# Mutating a minibinder against a Flavobacterium cupin domain protein

The target was a quercetin 2,3-dioxygenase C-terminal cupin domain-containing protein from Flavobacterium.

Target sequence: MIHQTPAKIYKAHQRGLTESNRQRLYATFNFDNYQDKSRLPFGSLTVLNEETLAPNHSIARQPETNIVSLLIPLTGALKYSHSAEDDHTIVPGEIAVLPFNKTMITLTNPYEDVLINYLYITFSGNGQANESEIATVNFEERNTLHQFISQHNINGYMAIFDGRRETIYKLKDPANGLFLFVINGAFEVQGRLLEERDGLALWNTSEADMEALSENAIILVFEVPLIGFTS

Starting binder sequence: MILSENEIEELKFILKRRLKKYGVSDSDVDEFVEKVVRAMYFFLDPEDFIRMFLKEFGVPEEDIEEILKIIKEKFR

Here is the predicted structure of the unmutated complex.
């Protein structure tokens, strides 16, 4: 018998779908009208959406109290603002950190003729109304997890791998959980196969071994407090 | 596909000279080039946002195509 860490696989094709002529949204966890008992938050990680916006369209988000939002563009540029004179444009390799409580955040596709794709991610706890920040990810060193955030009780990492390369993430606190999300390519993580846009939650572990199964595979990793988590 | 710091500065210098006639500030060129470099490290074709920024800078379409060619040649 193979001994494995406790885990839950979030297959990309099992995500909640909301679609219109202006927007497509895939929800890894419960979001808006998509509600499934098997898709509750993973500790402080409450929302993980892959979103697509039509040209020139805007949508609004207003996070609840004590929410920190991340915006990660995947295809194209994304504009965001929280006031009329505070427009920001982010591109792939940049991550917006939005620690705004109850502030309307507008997300805009700035193109006249192309779709954009990005991640919208939220964490509960320790959020305060502050200035937004833009973190960067530098992939010059491949096959290594690069930390892009260590604030707001969030530990977030990204990496790009050569095929068949592997690394081990050691949790800062074994009482925390680890959530992994495949942005590009495929991975094997603690013996589980993850394909593009799959997620994996791990808990009761001190480390996670990950191996890229394709060239230029990109993975997103969060270590999160598990207060309130039930599998 | 990774540019050295010197190659990034060379690209910035080239584009500052080419975009000066459209009134683009040196800091806007610096920011633009940094965004292009980061997107290329993410292994995404940045062509669409390059066109978008150049259009916002007021660059005419024929010069957009020439500038895009210059940028793409640096990343070959």

The structures and binding effects described here, however plausible, were computed rather than measured.

## 1. Phe43Met + Phe49His

In the prediction, Phe43Met + Phe49His rendered the binder less sticky toward the target. Phe43, in a binder loop, had rested against target Ile160 and Asn216, while Phe49, on helix 3, had met target Val91 and Tyr111. The variant could not be placed reliably on the target, and neither mutation could be blamed individually. The starting design remained the running best.

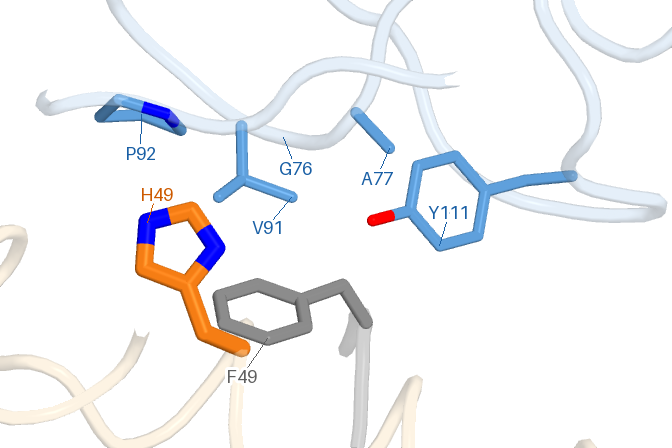
Phe49His is shown near target Val91 and Tyr111, with the old side chain gray, the new one orange and target residues blue. The close-ups each come from a single predicted structure, whose polar contacts are dashed; the text counts only contacts that most of the models share.

## 2. Ile2Tyr + Phe53Glu

When the binder took on Ile2Tyr + Phe53Glu, its predicted engagement was impaired. Ile2, in a loop, had made no lasting contact, whereas Phe53, on helix 3, had leaned on target Thr89. No dependable binding geometry emerged, and the pair was dropped. Trading a hydrophobic ring for a charge seemed the likelier cause, although it was not tested alone.

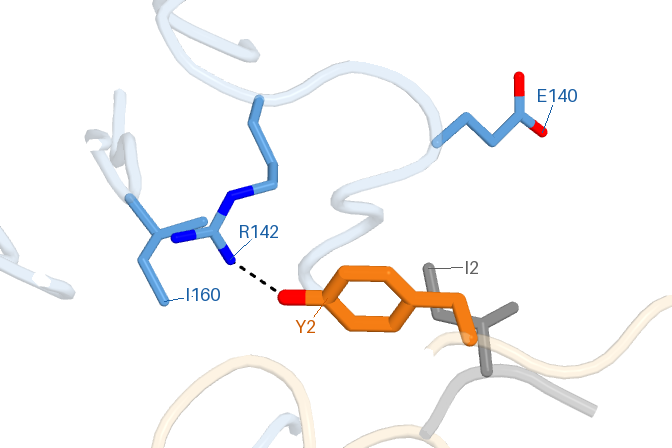
Ile2Tyr is shown with target Glu140, Arg142 and Ile160.

## 3. Phe43Gly

Relative to the running best, Phe43Gly did not appreciably alter the modelled association and was not kept. Removing the ring erased its packing against target Ile160 and Asn216, and binder Phe49 and Phe53 lost touch with target Tyr111 and Thr89, respectively. Those contacts appeared dispensable, which shifted suspicion in the first variant toward Phe49His.

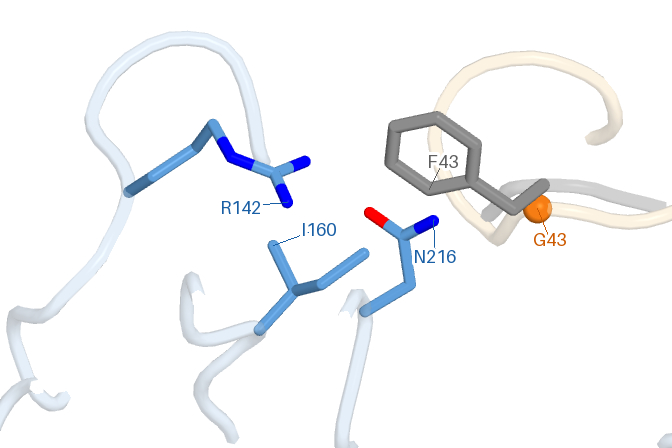
Phe43Gly is shown with target Arg142, Ile160 and Asn216.

## 4. Glu56Ala

With Glu56Ala, the computed association seemed to hold. Helix 3 lost its salt bridge to target Lys79, and the same Phe49 and Phe53 contacts slipped again. Meanwhile, binder Ala39 gained packing against target Val91 and Pro92, and binder Phe49 against target Ala77. Either the salt bridge mattered little or the new packing offset its loss. Glu56 stayed.

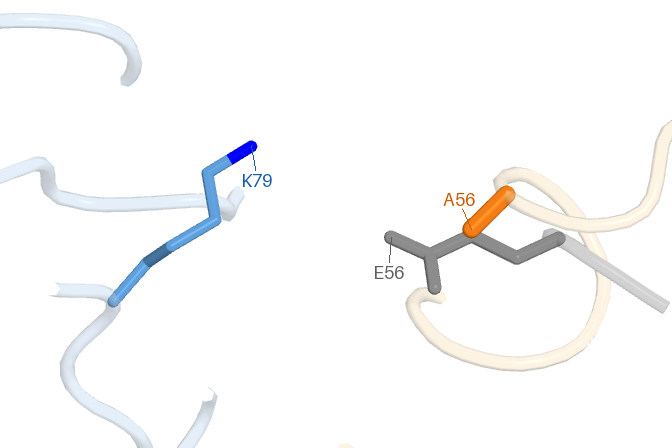
Glu56Ala is shown with target Lys79.

## 5. Phe49Asp

Under Phe49Asp, predicted binding was worse. The binder's ring had lain against target Val91 and Tyr111, and the aspartate variant had no convincing bound arrangement. Burying a carboxylate strips it of water at considerable cost. Together with the histidine variant, this suggested that position 49 needed a nonpolar side chain, and Phe49 was retained.

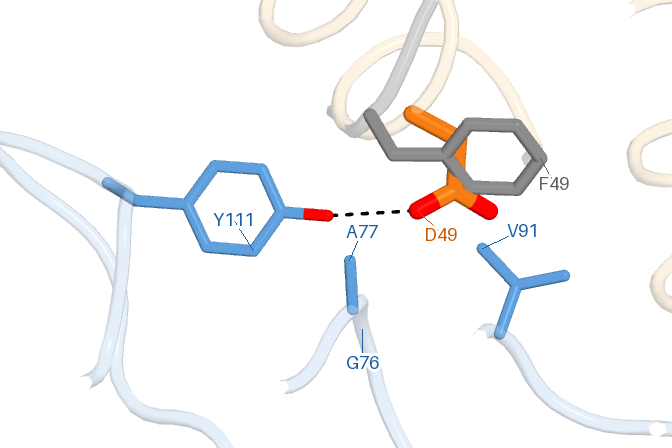
Phe49Asp is shown with target Ala77, Val91 and Tyr111.

## 6. Leu44Ser

After Leu44Ser, the binder was predicted to hold the target more tightly than the running best did. Both the old and new loop residues sat against target Pro92. Elsewhere, binder Asp48 gained packing with target Val114, and binder Phe49 lost its packing with target Tyr111. A smaller or more polar residue may have let the loop settle differently, but the contacts gave no clear explanation. This variant became the running best.

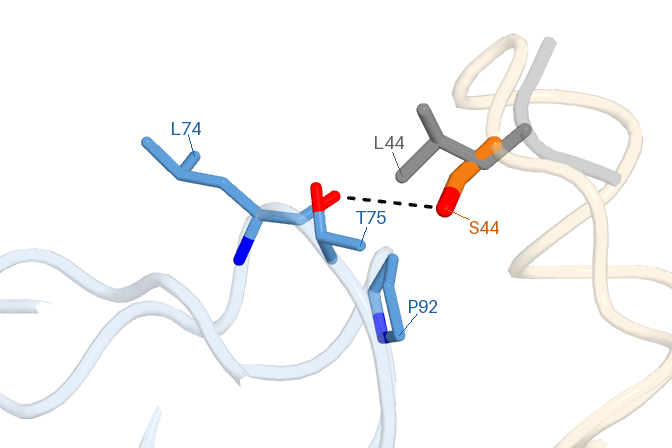
Leu44Ser is shown with target Leu74, Thr75 and Pro92.

## 7. Arg38Tyr

Arg38Tyr made the modelled binder far less sticky. On helix 2, Arg38 had formed a salt bridge with target Glu94 and lain along both Glu94 and Thr136. The variant found no reliable placement and was discarded. A neutral, rigid ring cannot reproduce that charge pairing, on which this version of the binder apparently depended.

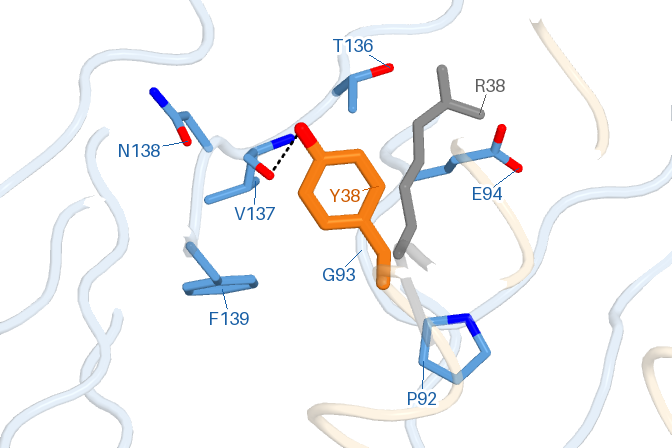
Arg38Tyr is shown with target Gly93, Glu94 and Thr136.

## 8. Tyr41Gln

With Tyr41Gln in place, engagement was expected to be preserved. Tyr41, on helix 2, had only grazed target Asn138, Phe139, Glu140 and Ile160, and glutamine brushed target Val137, Asn138 and Phe139 just as lightly. There seemed to be little to lose at this position, and the running best was unchanged.

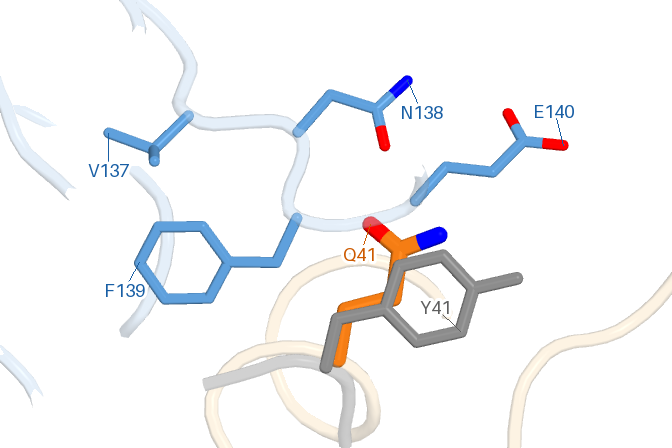
Tyr41Gln is shown with target Val137, Asn138, Phe139 and Glu140.

## 9. Arg38Tyr + Asp48His

Compared with the running best, Arg38Tyr + Asp48His greatly weakened the predicted association. It removed the arginine paired with target Glu94 and replaced a helix 3 residue that had rested on target Tyr111 and Val114. No trustworthy complex resulted, and neither mutation was kept. Since Arg38Tyr alone had caused a large loss, this said little about histidine beyond its failure to compensate.

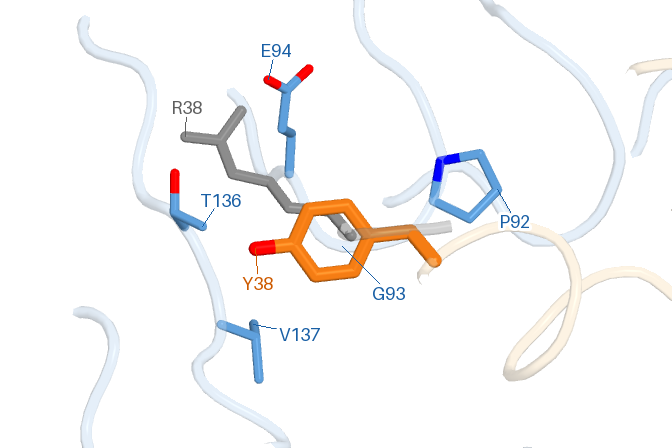
Arg38Tyr is shown with target Pro92, Glu94 and Thr136.

## 10. Phe42Val

With Phe42Val, the modelled association seemed to deteriorate. From helix 2, Phe42 had spanned target Leu74, Pro92, Gly93, Phe139 and Met158, a largely hydrophobic patch. Valine reached only Pro92 and Phe139. Binder Phe43 and Ser44 also lost their packing with target Asn216 and Pro92, and a new hydrogen bond from binder Tyr41 to target Glu140 did not make up the difference. Valine probably filled the patch too poorly, and it was rejected.

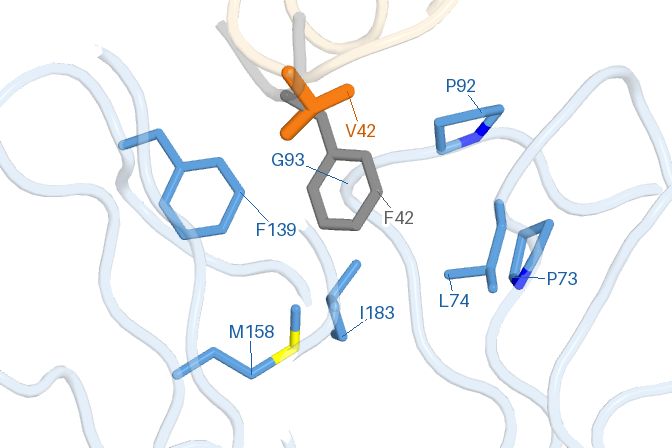
Phe42Val is shown with target Leu74, Pro92, Phe139 and Met158.

## 11. Ile2Val + Tyr41Arg

Under Ile2Val + Tyr41Arg, computed binding was essentially unaffected. Binder Ile2 had skimmed target Glu140, while valine made no persistent contact. Arg41 replaced tyrosine's glancing contacts with packing and a salt bridge at target Glu140. However, binder Asp48 left target Val114, and binder Phe49 lost a backbone hydrogen bond with target Tyr111. The variant gained nothing overall despite its new salt bridge and was set aside.

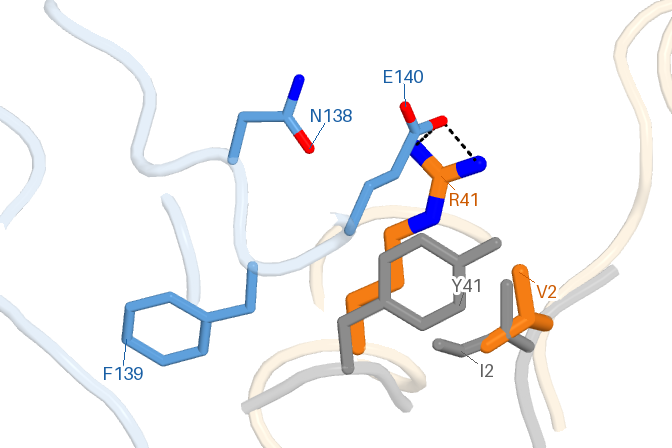
Ile2Val + Tyr41Arg is shown with target Asn138, Phe139 and Glu140.

## 12. Phe42Ile

After Phe42Ile, the binder was predicted to grip more loosely than the running best. Like valine, isoleucine kept only target Pro92 and Phe139, and the same packing by binder Phe43 and Ser44 disappeared. Binder Phe49 regained packing with target Tyr111, while Asp48 lost target Val114. Valine and isoleucine both branch next to the backbone, a shape that may have suited this helical site poorly. The mutation was not kept.

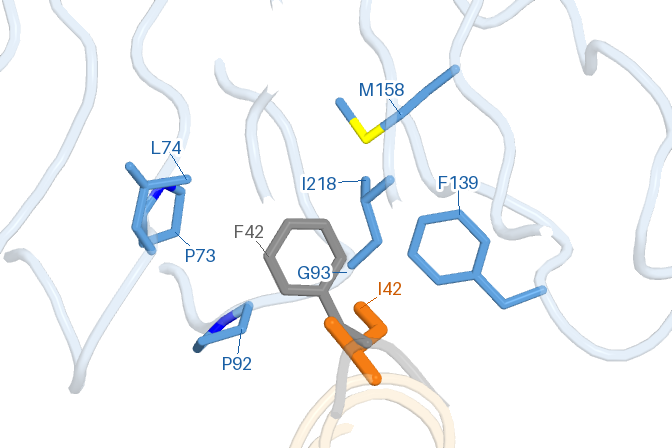
Phe42Ile is shown with target Leu74, Pro92, Phe139 and Ile218.

## 13. Ala39Ile

Ala39Ile rendered the binder stickier in the prediction. On helix 2, Ala39 had made a hydrogen bond from its backbone to that of target Pro92, whereas isoleucine nestled against target Val91. The added hydrophobic contact plausibly outweighed what was lost elsewhere: binder Phe42 against target Gly93, binder Met52 against target Ala77, and the backbone hydrogen bond between binder Phe49 and target Tyr111. Ala39Ile joined Leu44Ser in the running best.

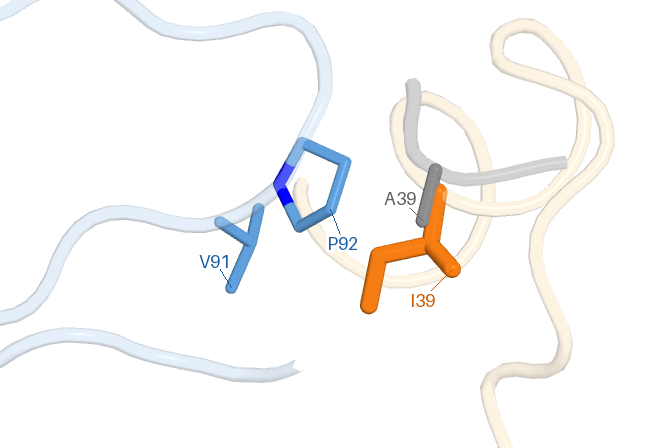
Ala39Ile is shown with target Val91 and Pro92.

## 14. Arg38Tyr

When this updated binder took on Arg38Tyr, its predicted engagement was severely impaired. Arg38 had still paired with target Glu94 and touched Thr136, and its replacement again left the binding geometry uncertain. The packing added by Ile39 was evidently not enough to compensate, so arginine stayed.

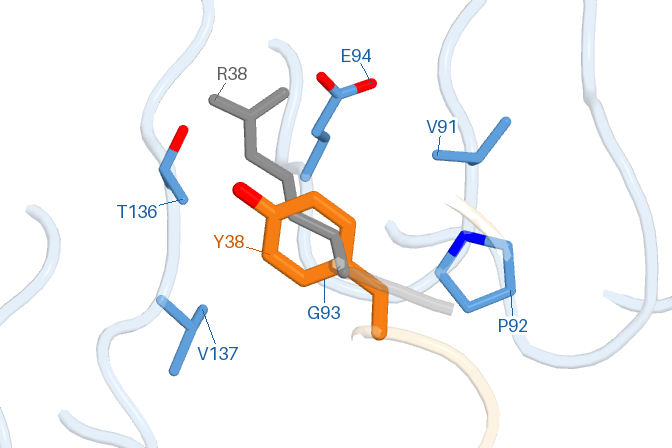
Arg38Tyr is shown with target Val91, Glu94 and Thr136.

## 15. Phe42Leu + Ser44Gln

Relative to the running best, Phe42Leu + Ser44Gln strengthened the computed association. Leu42 kept target Pro92 and Phe139 but gave up Leu74 and Ile218. Where Ser44 had only brushed target Leu74 and Pro92, the longer glutamine formed a hydrogen bond to the Leu74 backbone and lay against Pro92. Binder Glu56 also regained its salt bridge with target Lys79.

Leucine touched the same residues as valine and isoleucine had, so its contacts alone did not explain the result. Its better fit to a helix, the new hydrogen bond, or both may have helped. The two mutations were carried forward together.

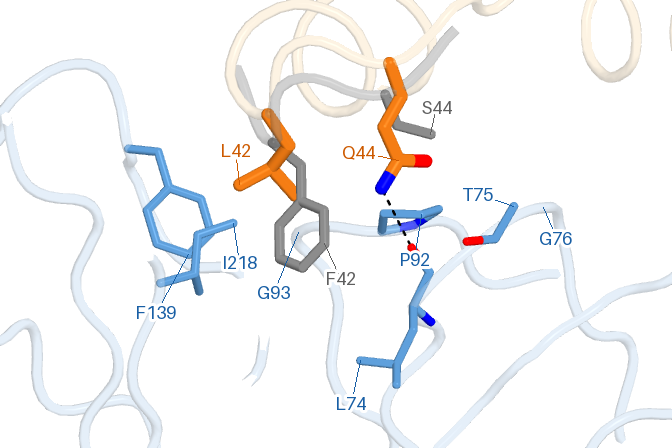
Phe42Leu + Ser44Gln is shown with target Leu74, Pro92, Phe139 and Ile218.

## 16. Arg38Tyr + Tyr41Gln

With Arg38Tyr + Tyr41Gln, the predicted association seemed to hold. Tyr38 lacked the salt bridge but settled against target Val91, Glu94 and Thr136. Gln41 retained tyrosine's packing with target Glu140 and added a hydrogen bond to it, while binder Asp48 lost target Val114. Arginine was therefore replaceable in this setting. Binder Gln41, Leu42, Gln44 or some combination may have accommodated the ring. The running best stayed as it was.

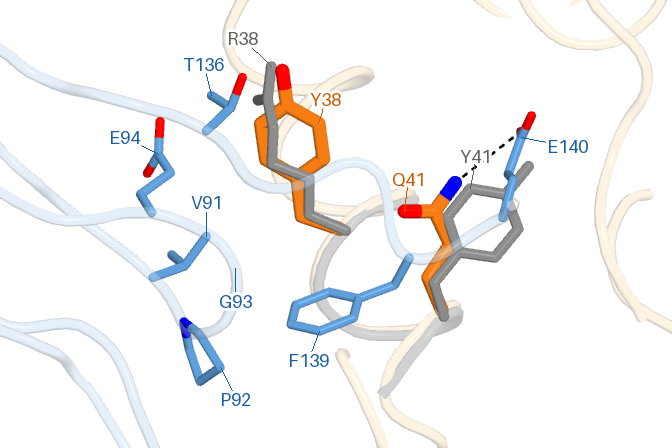
Arg38Tyr + Tyr41Gln is shown with target Val91, Glu94, Thr136 and Glu140.

## 17. Arg38Tyr + Leu42Phe

Under Arg38Tyr + Leu42Phe, modelled binding was far worse. Arg38 had paired with target Glu94, and Leu42 had met target Pro92 and Phe139. The variant had no credible docked position and was discarded. Gln44 was present, so it was not sufficient to rescue Tyr38. Every large loss with Tyr38 had occurred alongside binder Tyr41 and Phe42, suggesting that these neighbouring rings crowded one another.

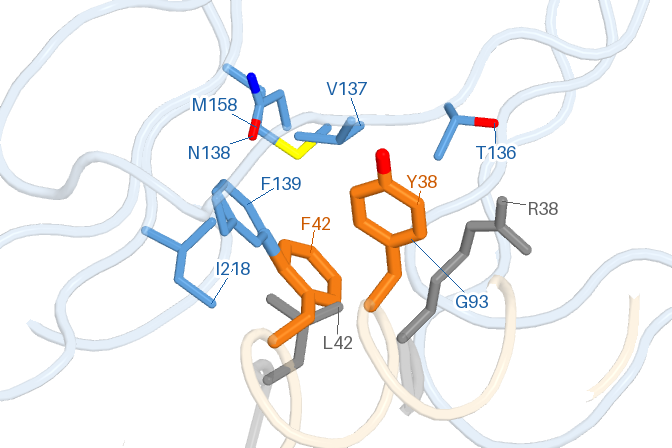
Arg38Tyr + Leu42Phe is shown with target Thr136, Phe139, Met158 and Ile218.

## 18. Ile2Phe

After Ile2Phe, the binder was expected to hold on about as tightly as the running best. Neither side chain made sustained contact with the target, so the larger hydrophobic surface presumably had nothing to engage. The mutation was not adopted.

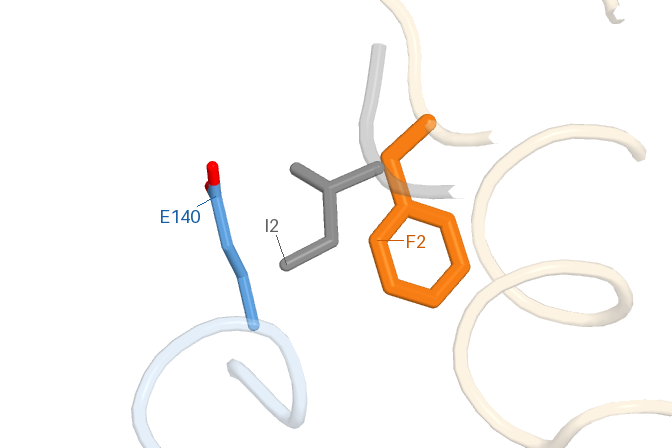
Ile2Phe is shown with target Glu140.

## The final design and what the predictions favored

The best design overall was variant 15, which differed from the start by Ala39Ile + Phe42Leu + Leu44Gln. It was predicted to bind far better than the starting design, and its interface was modelled with confidence.

Final binder sequence: MILSENEIEELKFILKRRLKKYGVSDSDVDEFVEKVVRIMYLFQDPEDFIRMFLKEFGVPEEDIEEILKIIKEKFR

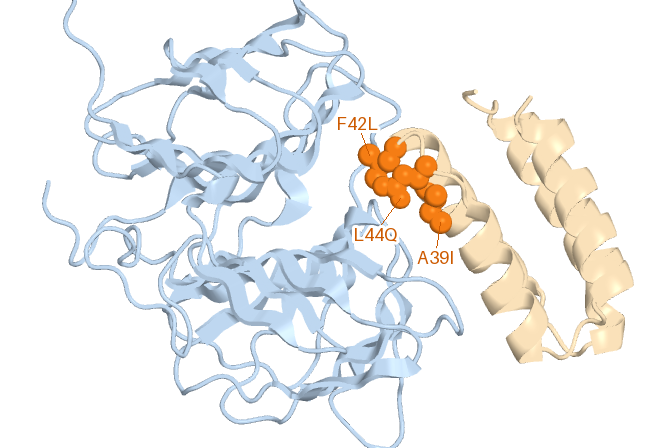
The final complex is shown with the target pale blue, the binder pale orange and the side chains from Ala39Ile + Phe42Leu + Leu44Gln as orange spheres.

The predictions favored hydrophobic packing around target Val91 and Pro92. Binder Ile39 and Phe49 covered Val91, while leucine or phenylalanine at position 42 reached target Pro92 and Phe139. At binder position 44 they favored a polar residue, with the best result coming from glutamine, bonded to the target Leu74 backbone, in combination with Leu42.

Beside this patch, the positive side chains of binder Lys35 and Arg38 paired with target Glu94. Binder Asp48 and Met52 lay against target Tyr111, although Lys35 and Met52 were never varied and Asp48 was never varied alone. Binder positions 2, 41, 43 and 56 each tolerated a change without clear benefit.

The predictions argued against polar or charged residues at binder position 49, valine or isoleucine at 42 and, less certainly, glutamate at 53. Above all, they disfavored replacing Arg38 with tyrosine while positions 41 and 42 were both aromatic.